# A nanobody against a Dermabacter WXG100 protein

The target is a WXG100 family type VII secretion target protein from Dermabacter: MMKGMDPGSVETMAGELESLAVSLRDTGSNAVNMVQSLEWAGEDRENFLAQLGTLAHAGDDNAARLGLLAENARGQVAEQRAASSAG

The starting binder is a nanobody: EVQLVESGGGLVQAGGSLRLSCAASGRTSSIDAMGWFRQAPGKERTFVARIWWSDGSTYYADSVKGRFTISRDNAKNTVYLQMNSLKPEDTAIYYCAAGELIQGLLLYVYWGQGTQVTVSS

In silico complex, binder last:
């Protein structure tokens, strides 16, 4: 018996969270590539890189958190399936 | 992750000197450069100095050239900022930053809590 949510729907949601994590990292990578393509020097560039670095780090952290949420959701589905088989 | 801890801030008279330290711990092998930024009251955080970890090459903001010197001790994973001929406009919270090369671009990813420097006239 499923409790709370259909296991197939939870697995679909987990996959969507992983896709969002990938998209978030791709966005950060694209921002870095854009800055790399610029002819830009001086301390204003360093100030921008400080802001971008903070943003990129937060984005990577959030992407990792989305991945963990997906992993946790899949673990709950696996436990529900094991408990249903045992009982 | 990398943790950064600044020290050495304080109150000093104009014309005086201070030396800031920043110790890095954690996954320090990922650090490609370290630097200092500062934030005066009501203003944005701005660049002061950077040093490359590999070869020790440095870069300074124009406002501090000739007065401030950034240096490193790789064995202690520590960077220093020697501040001489201090002026009231140097009053700020000084933040240590560590950078990593990401796709060939140095990004300042890790930050300390900051240390207050106050220069009285």
């Amino acid at each position: 018996m499923m409790k709370g949510m259909d296991p197939g729907s939870v697995e679909t949601m987990a996959g969507e969270l992983e896709s969002l994590a990938v998209s978030l990292r791709d966005t950060g990578s694209n921002a870095v590539n854009m800055v790399q393509s610029l002819e830009w020097a001086g301390e204003d560039r360093e100030n921008f890189l400080a802001q971008l670095g903070t943003l990129a780090h937060a984005g990577d952290d959030n992407a990792a958190r989305l991945g963990l949420l997906a992993e946790n959701a899949r673990g709950q589905v696996a436990e529900q399936r094991a408990a249903s088989s045992a009982g | 992750e990398v943790q950064l801890v600044e020290s050495g801030g304080g109150l000093v008279q104009a014309g005086g000197s201070l030396r800031l330290s920043c110790a890095a711990s954690g996954r320090t092998s990922s650090i490609d450069a370290m630097g200092w930024f500062r934030q005066a009251p009501g203003k944005e955080r701005t660049f002061v100095a950077r040093i490359w970890w590999s070869d020790g090459s440095t870069y300074y903001a124009d406002s501090v050239k000739g007065r401030f010197t950034i240096s490193r001790d790789n064995a202690k994973n520590t960077v220093y900022l020697q501040m001489n001929s201090l002026k009231p406009e140097d009053t700020a919270i000084y933040y240590c930053a560590a950078g990593e090369l990401i796709q060939g671009l140095l990004l300042y990813v890790y930050w300390g809590q900051g240390t207050q420097v106050t220069v009285s006239s």

The site is a largely helical surface between target Gly28 and Asp60. Nonpolar Val32, Leu49, Ala50 and Leu52 lie between acidic Glu43 and Glu46 on one side and His57 and Asp60 on the other. The binder's framework and CDR2 loop meet the Glu46 side, while its CDR3 loop lies across the helices.

All structures and outcomes here are computational predictions, not assay results. Numbering is sequential along each chain, with no antibody scheme. Mutations are always in the binder, and each trial is built on and compared with the parent, the best design so far.

## Trial 1

CDR3 receives phenylalanine in place of both Leu105, which rests against target Val32, Val35, Gln36 and Leu49, and Tyr110, which grazes target His57. The predicted change in binding is a large decrease. No reliable complex emerges; the ring may be too bulky for the leucine's space.

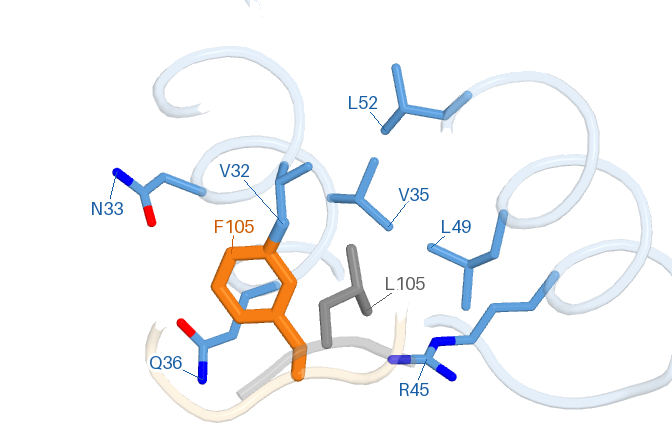
Phenylalanine in place of Leu105 near target Val32 and Leu49, with the old side chain gray, the new orange and target residues blue. Throughout, dashed lines are the polar contacts of just the one model drawn; some don't hold up in repeat predictions, and the text doesn't count them.

## Trial 2

Lysine goes in place of both Arg50 (CDR2) and Tyr108 (CDR3), and alanine in place of Val109. The first two hold target Glu46 by a salt bridge and a hydrogen bond, respectively; the valine touches target His57. Together, these mutations are a severe setback for modelled binding. The binder cannot be placed confidently, perhaps because two partners of Glu46 change at once.

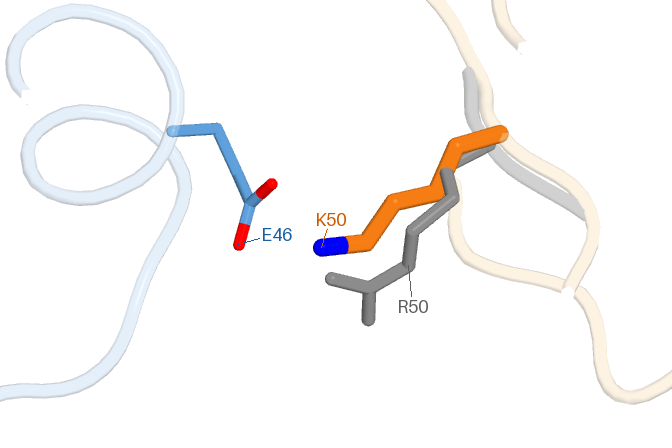
Lysine in place of Arg50, overlaid on the parent's pose beside target Glu46.

## Trial 3

This trial puts glycine in place of Leu105, which lies against target Val32 and its neighbours, and tyrosine in place of Val109, beside target His57. The binder is now expected to bind more avidly, and both mutations are kept.

Tyr109 lies along target Ala56, His57 and Asp60, hydrogen-bonding to the aspartate. Gly105 makes little contact, but binder Leu107 now reaches target Val32. The tyrosine's reach and a more flexible loop could each contribute.

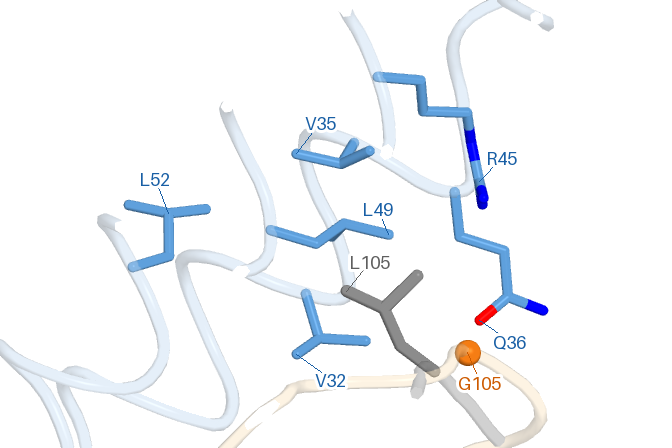
Glycine in place of Leu105, near target Val32 and Gln36.

## Trial 4

CDR3 takes histidine in place of Ile102, leucine in place of Gly104, arginine in place of Leu107 and glutamine in place of Tyr110. The most broadly engaged, Leu107, covers target Val32, Leu52 and Gly53. The mutations leave the computed hold far looser, with no dependable pose. Burying arginine's charge on nonpolar surface is one plausible cost.

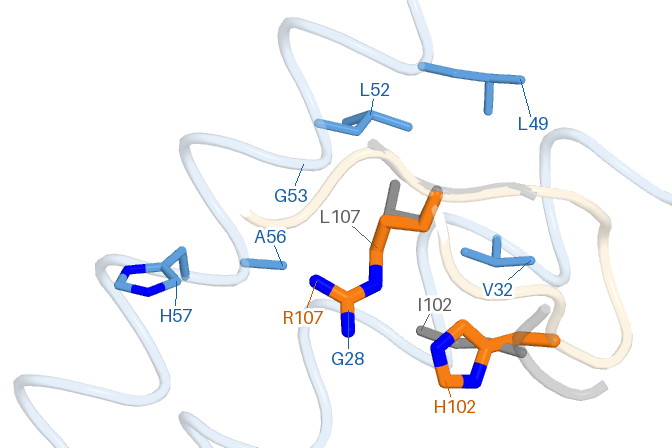
Arginine in place of Leu107 and histidine in place of Ile102, overlaid on the parent's pose near target Val32 and Leu52.

## Trial 5

Valine goes in place of both Leu106, which skims target Glu46 and Leu49, and Leu107, with arginine in place of Tyr109, the partner of target Asp60. Predicted binding deteriorates sharply, and the docking is uncertain. Shorter side chains and a missing ring probably sacrifice packing.

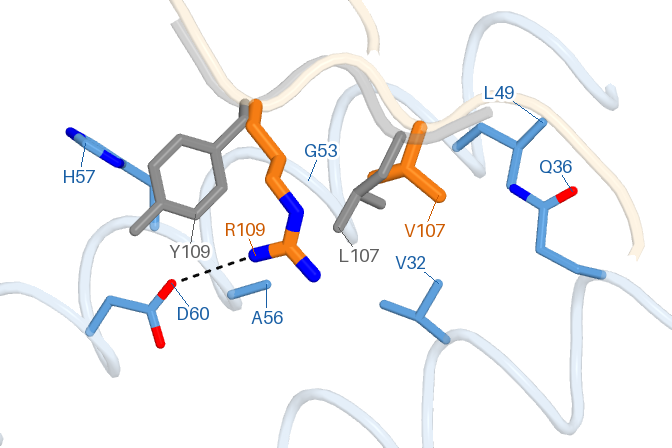
Valine in place of Leu107 and arginine in place of Tyr109, near target Gly53 and Asp60.

## Trial 6

The mutations are glutamate in place of Tyr108, tryptophan in place of Tyr109 and leucine in place of Tyr110, whose contacts include target Glu46, Asp60 and His57, respectively. Computed binding shows a large decrease. With no trustworthy structure, repulsion between the new glutamate and target Glu46 remains an inference.

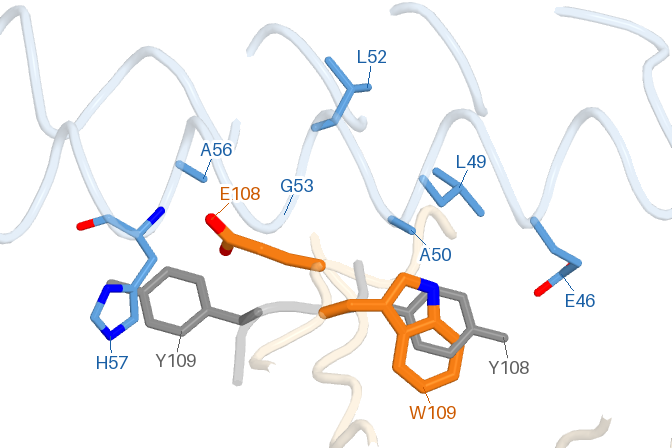
Glutamate in place of Tyr108 and tryptophan in place of Tyr109, overlaid on the parent's pose near target Glu46 and His57.

## Trial 7

Phenylalanine goes in place of Arg50, asparagine in place of Gly105 and proline in place of Tyr110. The arginine pairs with target Glu46, and the tyrosine leans on target His57. The combination is a major predicted setback, yielding no settled complex. Phenylalanine cannot form the salt bridge, and proline may distort the loop.

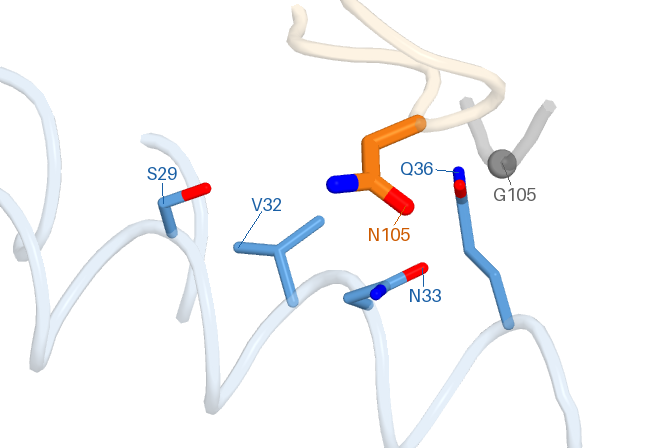
Asparagine in place of Gly105, near target Val32 and Gln36.

## Trial 8

CDR3 receives tyrosine in place of Ile102, arginine in place of Gln103 and phenylalanine in place of Leu106. The isoleucine touches target Ser29 and Val32, the glutamine hydrogen-bonds to target Asn33, and the leucine makes only glancing contact. The variant is predicted to bind more avidly and becomes the parent.

Tyr102 spans target Gly28, Val32 and Ala56 and hydrogen-bonds to target Asp60. Arg103 rests on target Ser29, Phe106 remains lightly engaged, and binder Tyr108 gains a backbone hydrogen bond with target Leu49. The new tyrosine's coverage is a likely contributor, although it is not tested alone.

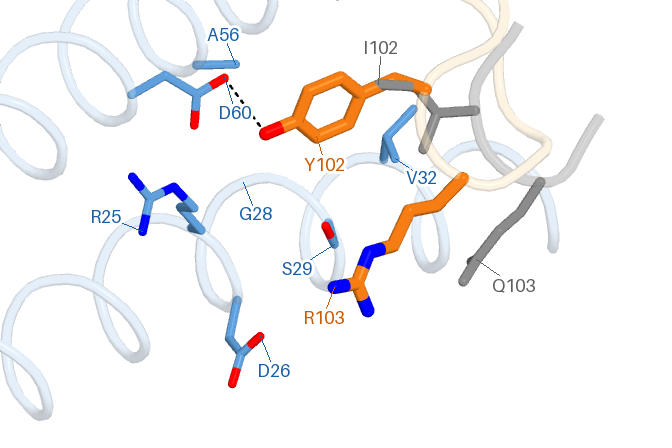
Tyrosine in place of Ile102 and arginine in place of Gln103, near target Ser29, Val32 and Asp60.

## Trial 9

Tyrosine goes in place of Asp32, a CDR1 residue without steady target contact, and serine in place of Arg103, which touches target Ser29. The modelled hold stays about as it was, so the parent is retained. Ser103 hydrogen-bonds to target Ser29, suggesting that a long, charged side chain is dispensable here.

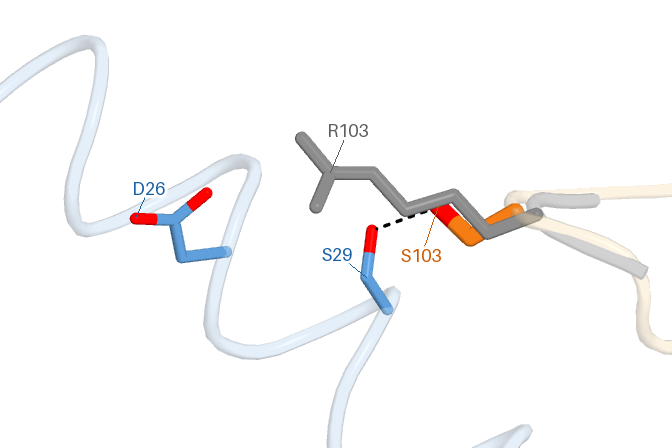
Serine in place of Arg103, near target Asp26 and Ser29.

## Trial 10

This trial puts leucine in place of Tyr102 and lysine in place of Tyr108, which hydrogen-bond to target Asp60 and Glu46, respectively. Computed binding deteriorates greatly, leaving no credible pose. As in trial 2, a positive charge near Glu46 may be a poor exchange for a ring against target Leu49 and Ala50.

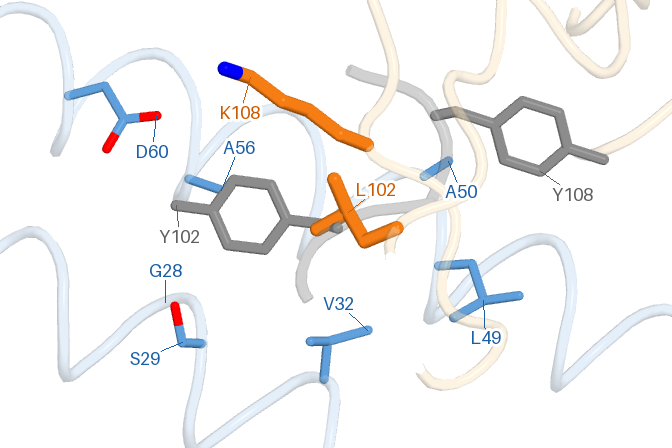
Leucine in place of Tyr102 and lysine in place of Tyr108, overlaid on the parent's pose near target Val32 and Leu49.

## Trial 11

Tyrosine in place of Asp32 and serine in place of Arg103 return, joined by arginine in place of both Trp52 (CDR2) and Glu100 (CDR3). Only Arg103 has a steady contact, with target Ser29. The predicted change in binding is an increase, and all four are carried forward.

Arg100 forms a salt bridge with target Asp60, which loses its hydrogen bond to binder Tyr102. Binder Phe106 and Leu107 settle against target Leu49, and Leu107 also reaches target Gly28. Given trial 9, the arginines probably matter most. Charge reversal near Asp60 is the clearest explanation, though Arg52 could act indirectly despite lacking steady contact.

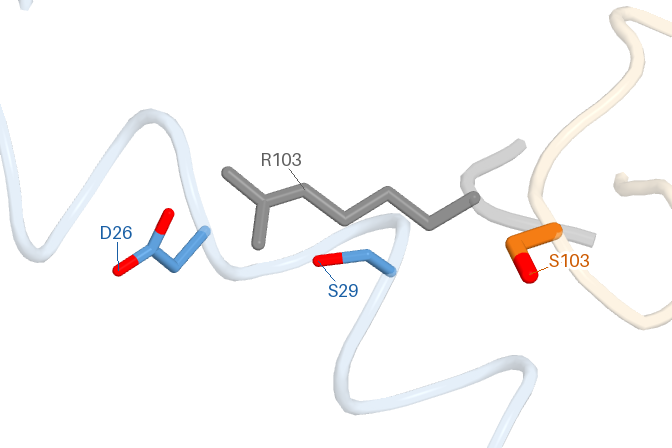
Serine in place of Arg103, beside target Asp26 and Ser29.

## Trial 12

CDR3 takes histidine in place of both Tyr102 and Phe106, aspartate in place of Gly104 and tyrosine in place of Gly105. The old rings cover target Gly28, Ser29, Val32 and Leu49; both glycines brush Val32. The set is a severe computed setback, with no well-defined complex. Polar rings may suit this patch poorly, and the loop may need its glycines to turn.

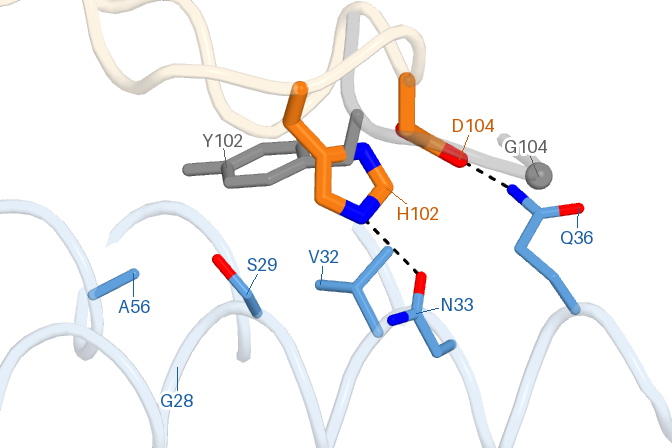
Histidine in place of Tyr102 and aspartate in place of Gly104, near target Val32 and Gln36.

## Trial 13

Isoleucine goes in place of Tyr102, arginine in place of Ser103 and valine in place of Tyr109. The tyrosines lie around target Val32 and His57, and the serine grazes target Val32 and Asn33. The binder is expected to bind far less avidly. Val109 misses target Ala56 and Asp60, while Ile102 misses target Gly28. Since position 103 seemed tolerant in trial 9, the lost tyrosines are the likelier cause.

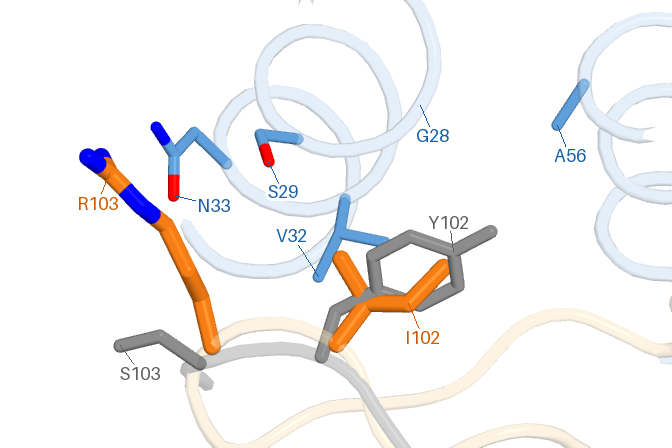
Isoleucine in place of Tyr102 and arginine in place of Ser103, near target Ser29 and Val32.

## Trial 14

Isoleucine in place of Tyr102 and valine in place of Tyr109 recur, with aspartate in place of the binder's noncontacting Ser29 (CDR1) and leucine in place of Gly105, which skims target Val32. The predicted hold is much looser. Leu105 regains its original contacts, but binder Phe106 leaves target Leu49 and Arg100 loses its salt bridge. The leucine's packing apparently cannot offset the losses.

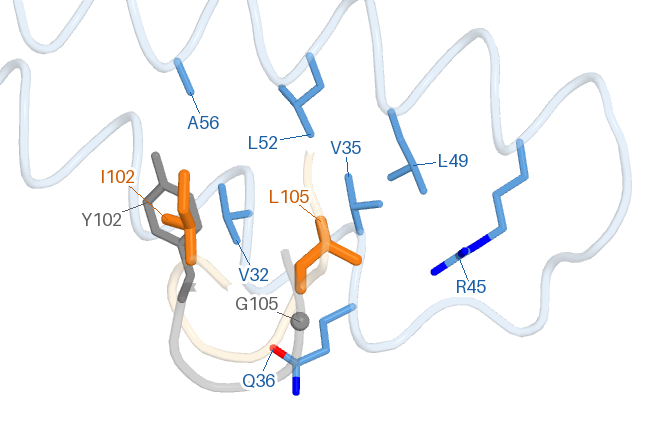
Leucine in place of Gly105 and isoleucine in place of Tyr102, near target Val32 and Leu49.

## Trial 15

The three mutations of trial 13 are joined by leucine in place of Phe106, which sits against target Leu49. Modelled binding deteriorates steeply. Arg103 reaches target Asp60 and the backbone of target Arg25, but Val109 touches only target Gly53, and binder Arg50 loses target Glu46. The new polar contacts seem insufficient to replace those lost.

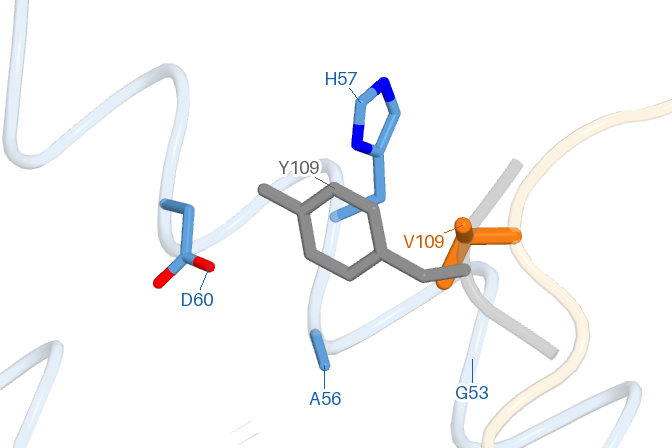
Valine in place of Tyr109, near target Gly53, His57 and Asp60.

## Trial 16

The mutations are leucine in place of Tyr59 (CDR2), proline in place of Gly104, tyrosine in place of Leu107 and aspartate in place of Tyr108. Both old tyrosines touch target Glu46, and Leu107 covers the nonpolar centre. The computed result is a large decrease in binding, without a reliable pose. Crowding, loop strain and charge repulsion are all possible.

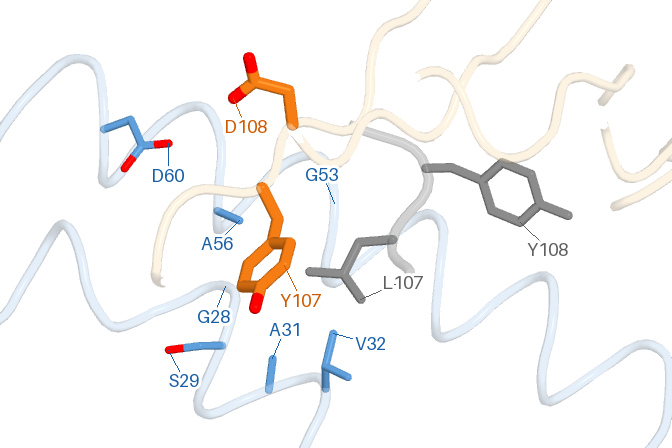
Tyrosine in place of Leu107 and aspartate in place of Tyr108, overlaid on the parent's pose near target Val32 and Gly53.

## Trial 17

Isoleucine in place of Tyr102, leucine in place of Phe106 and valine in place of Tyr109 exchange rings that touch target Val32, Leu49 and Asp60, respectively. This is a major setback for predicted binding. All three replacements cover less of the target, and binder Arg50 again loses its salt bridge, suggesting that the rings together help seat the whole binder.

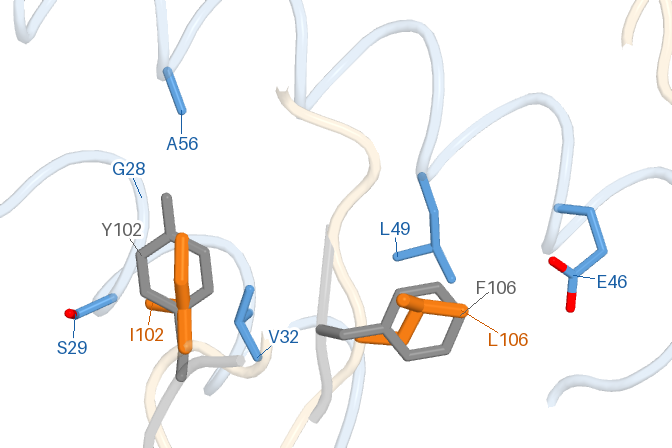
Isoleucine in place of Tyr102 and leucine in place of Phe106, near target Val32 and Leu49.

## Trial 18

Glutamine goes in place of Tyr102, methionine in place of Phe106 and phenylalanine in place of Leu107, all on the patch around target Val32 and Leu49. The variant is predicted to bind less avidly. Gln102 hydrogen-bonds to target Ser29, Met106 only brushes target Leu49, and Phe107 gains target Ala56 but misses Leu49 and Leu52. Thinner central packing and the loss of binder Arg50's salt bridge may explain the decline.

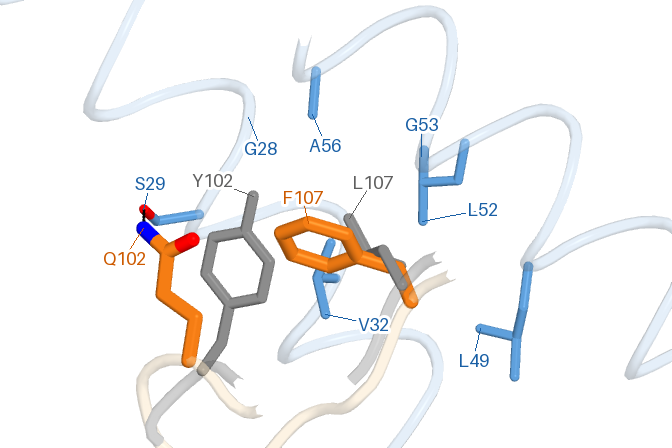
Phenylalanine in place of Leu107 and glutamine in place of Tyr102, near target Ser29, Val32 and Leu49.

## What the target asks of a binder

The best design comes from trial 11 and is predicted to bind far better than the start: EVQLVESGGGLVQAGGSLRLSCAASGRTSSIYAMGWFRQAPGKERTFVARIRWSDGSTYYADSVKGRFTISRDNAKNTVYLQMNSLKPEDTAIYYCAAGRLYSGGFLYYYWGQGTQVTVSS

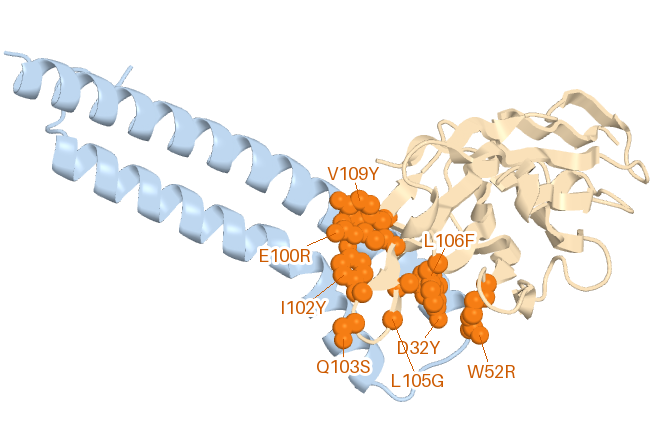
The final complex, with the target pale blue, the binder pale orange and side chains that differ from the start as orange spheres.

The predictions favor nonpolar packing flanked by partners for the target's acids. On one side, binder Arg50 and Tyr108 bond to target Glu46, supported by binder Phe37, Phe47 and Tyr59, with Trp111 against target Ala50 and Thr54. On the other, binder Arg100 and Tyr109 offer target Asp60 the same pairing of positive charge and aromatic hydroxyl.

Between them, the favored CDR3 has leucine at 107, aromatic rings at 102 and 106, and glycines at 104 and 105; position 103 appears to accept serine or arginine. The predictions disfavor combinations that put charge at 107 or 108, enlarge the glycines, replace Arg50, or trade the CDR3 rings for smaller aliphatic side chains. Because every trial changes several residues, each single-position preference remains an inference.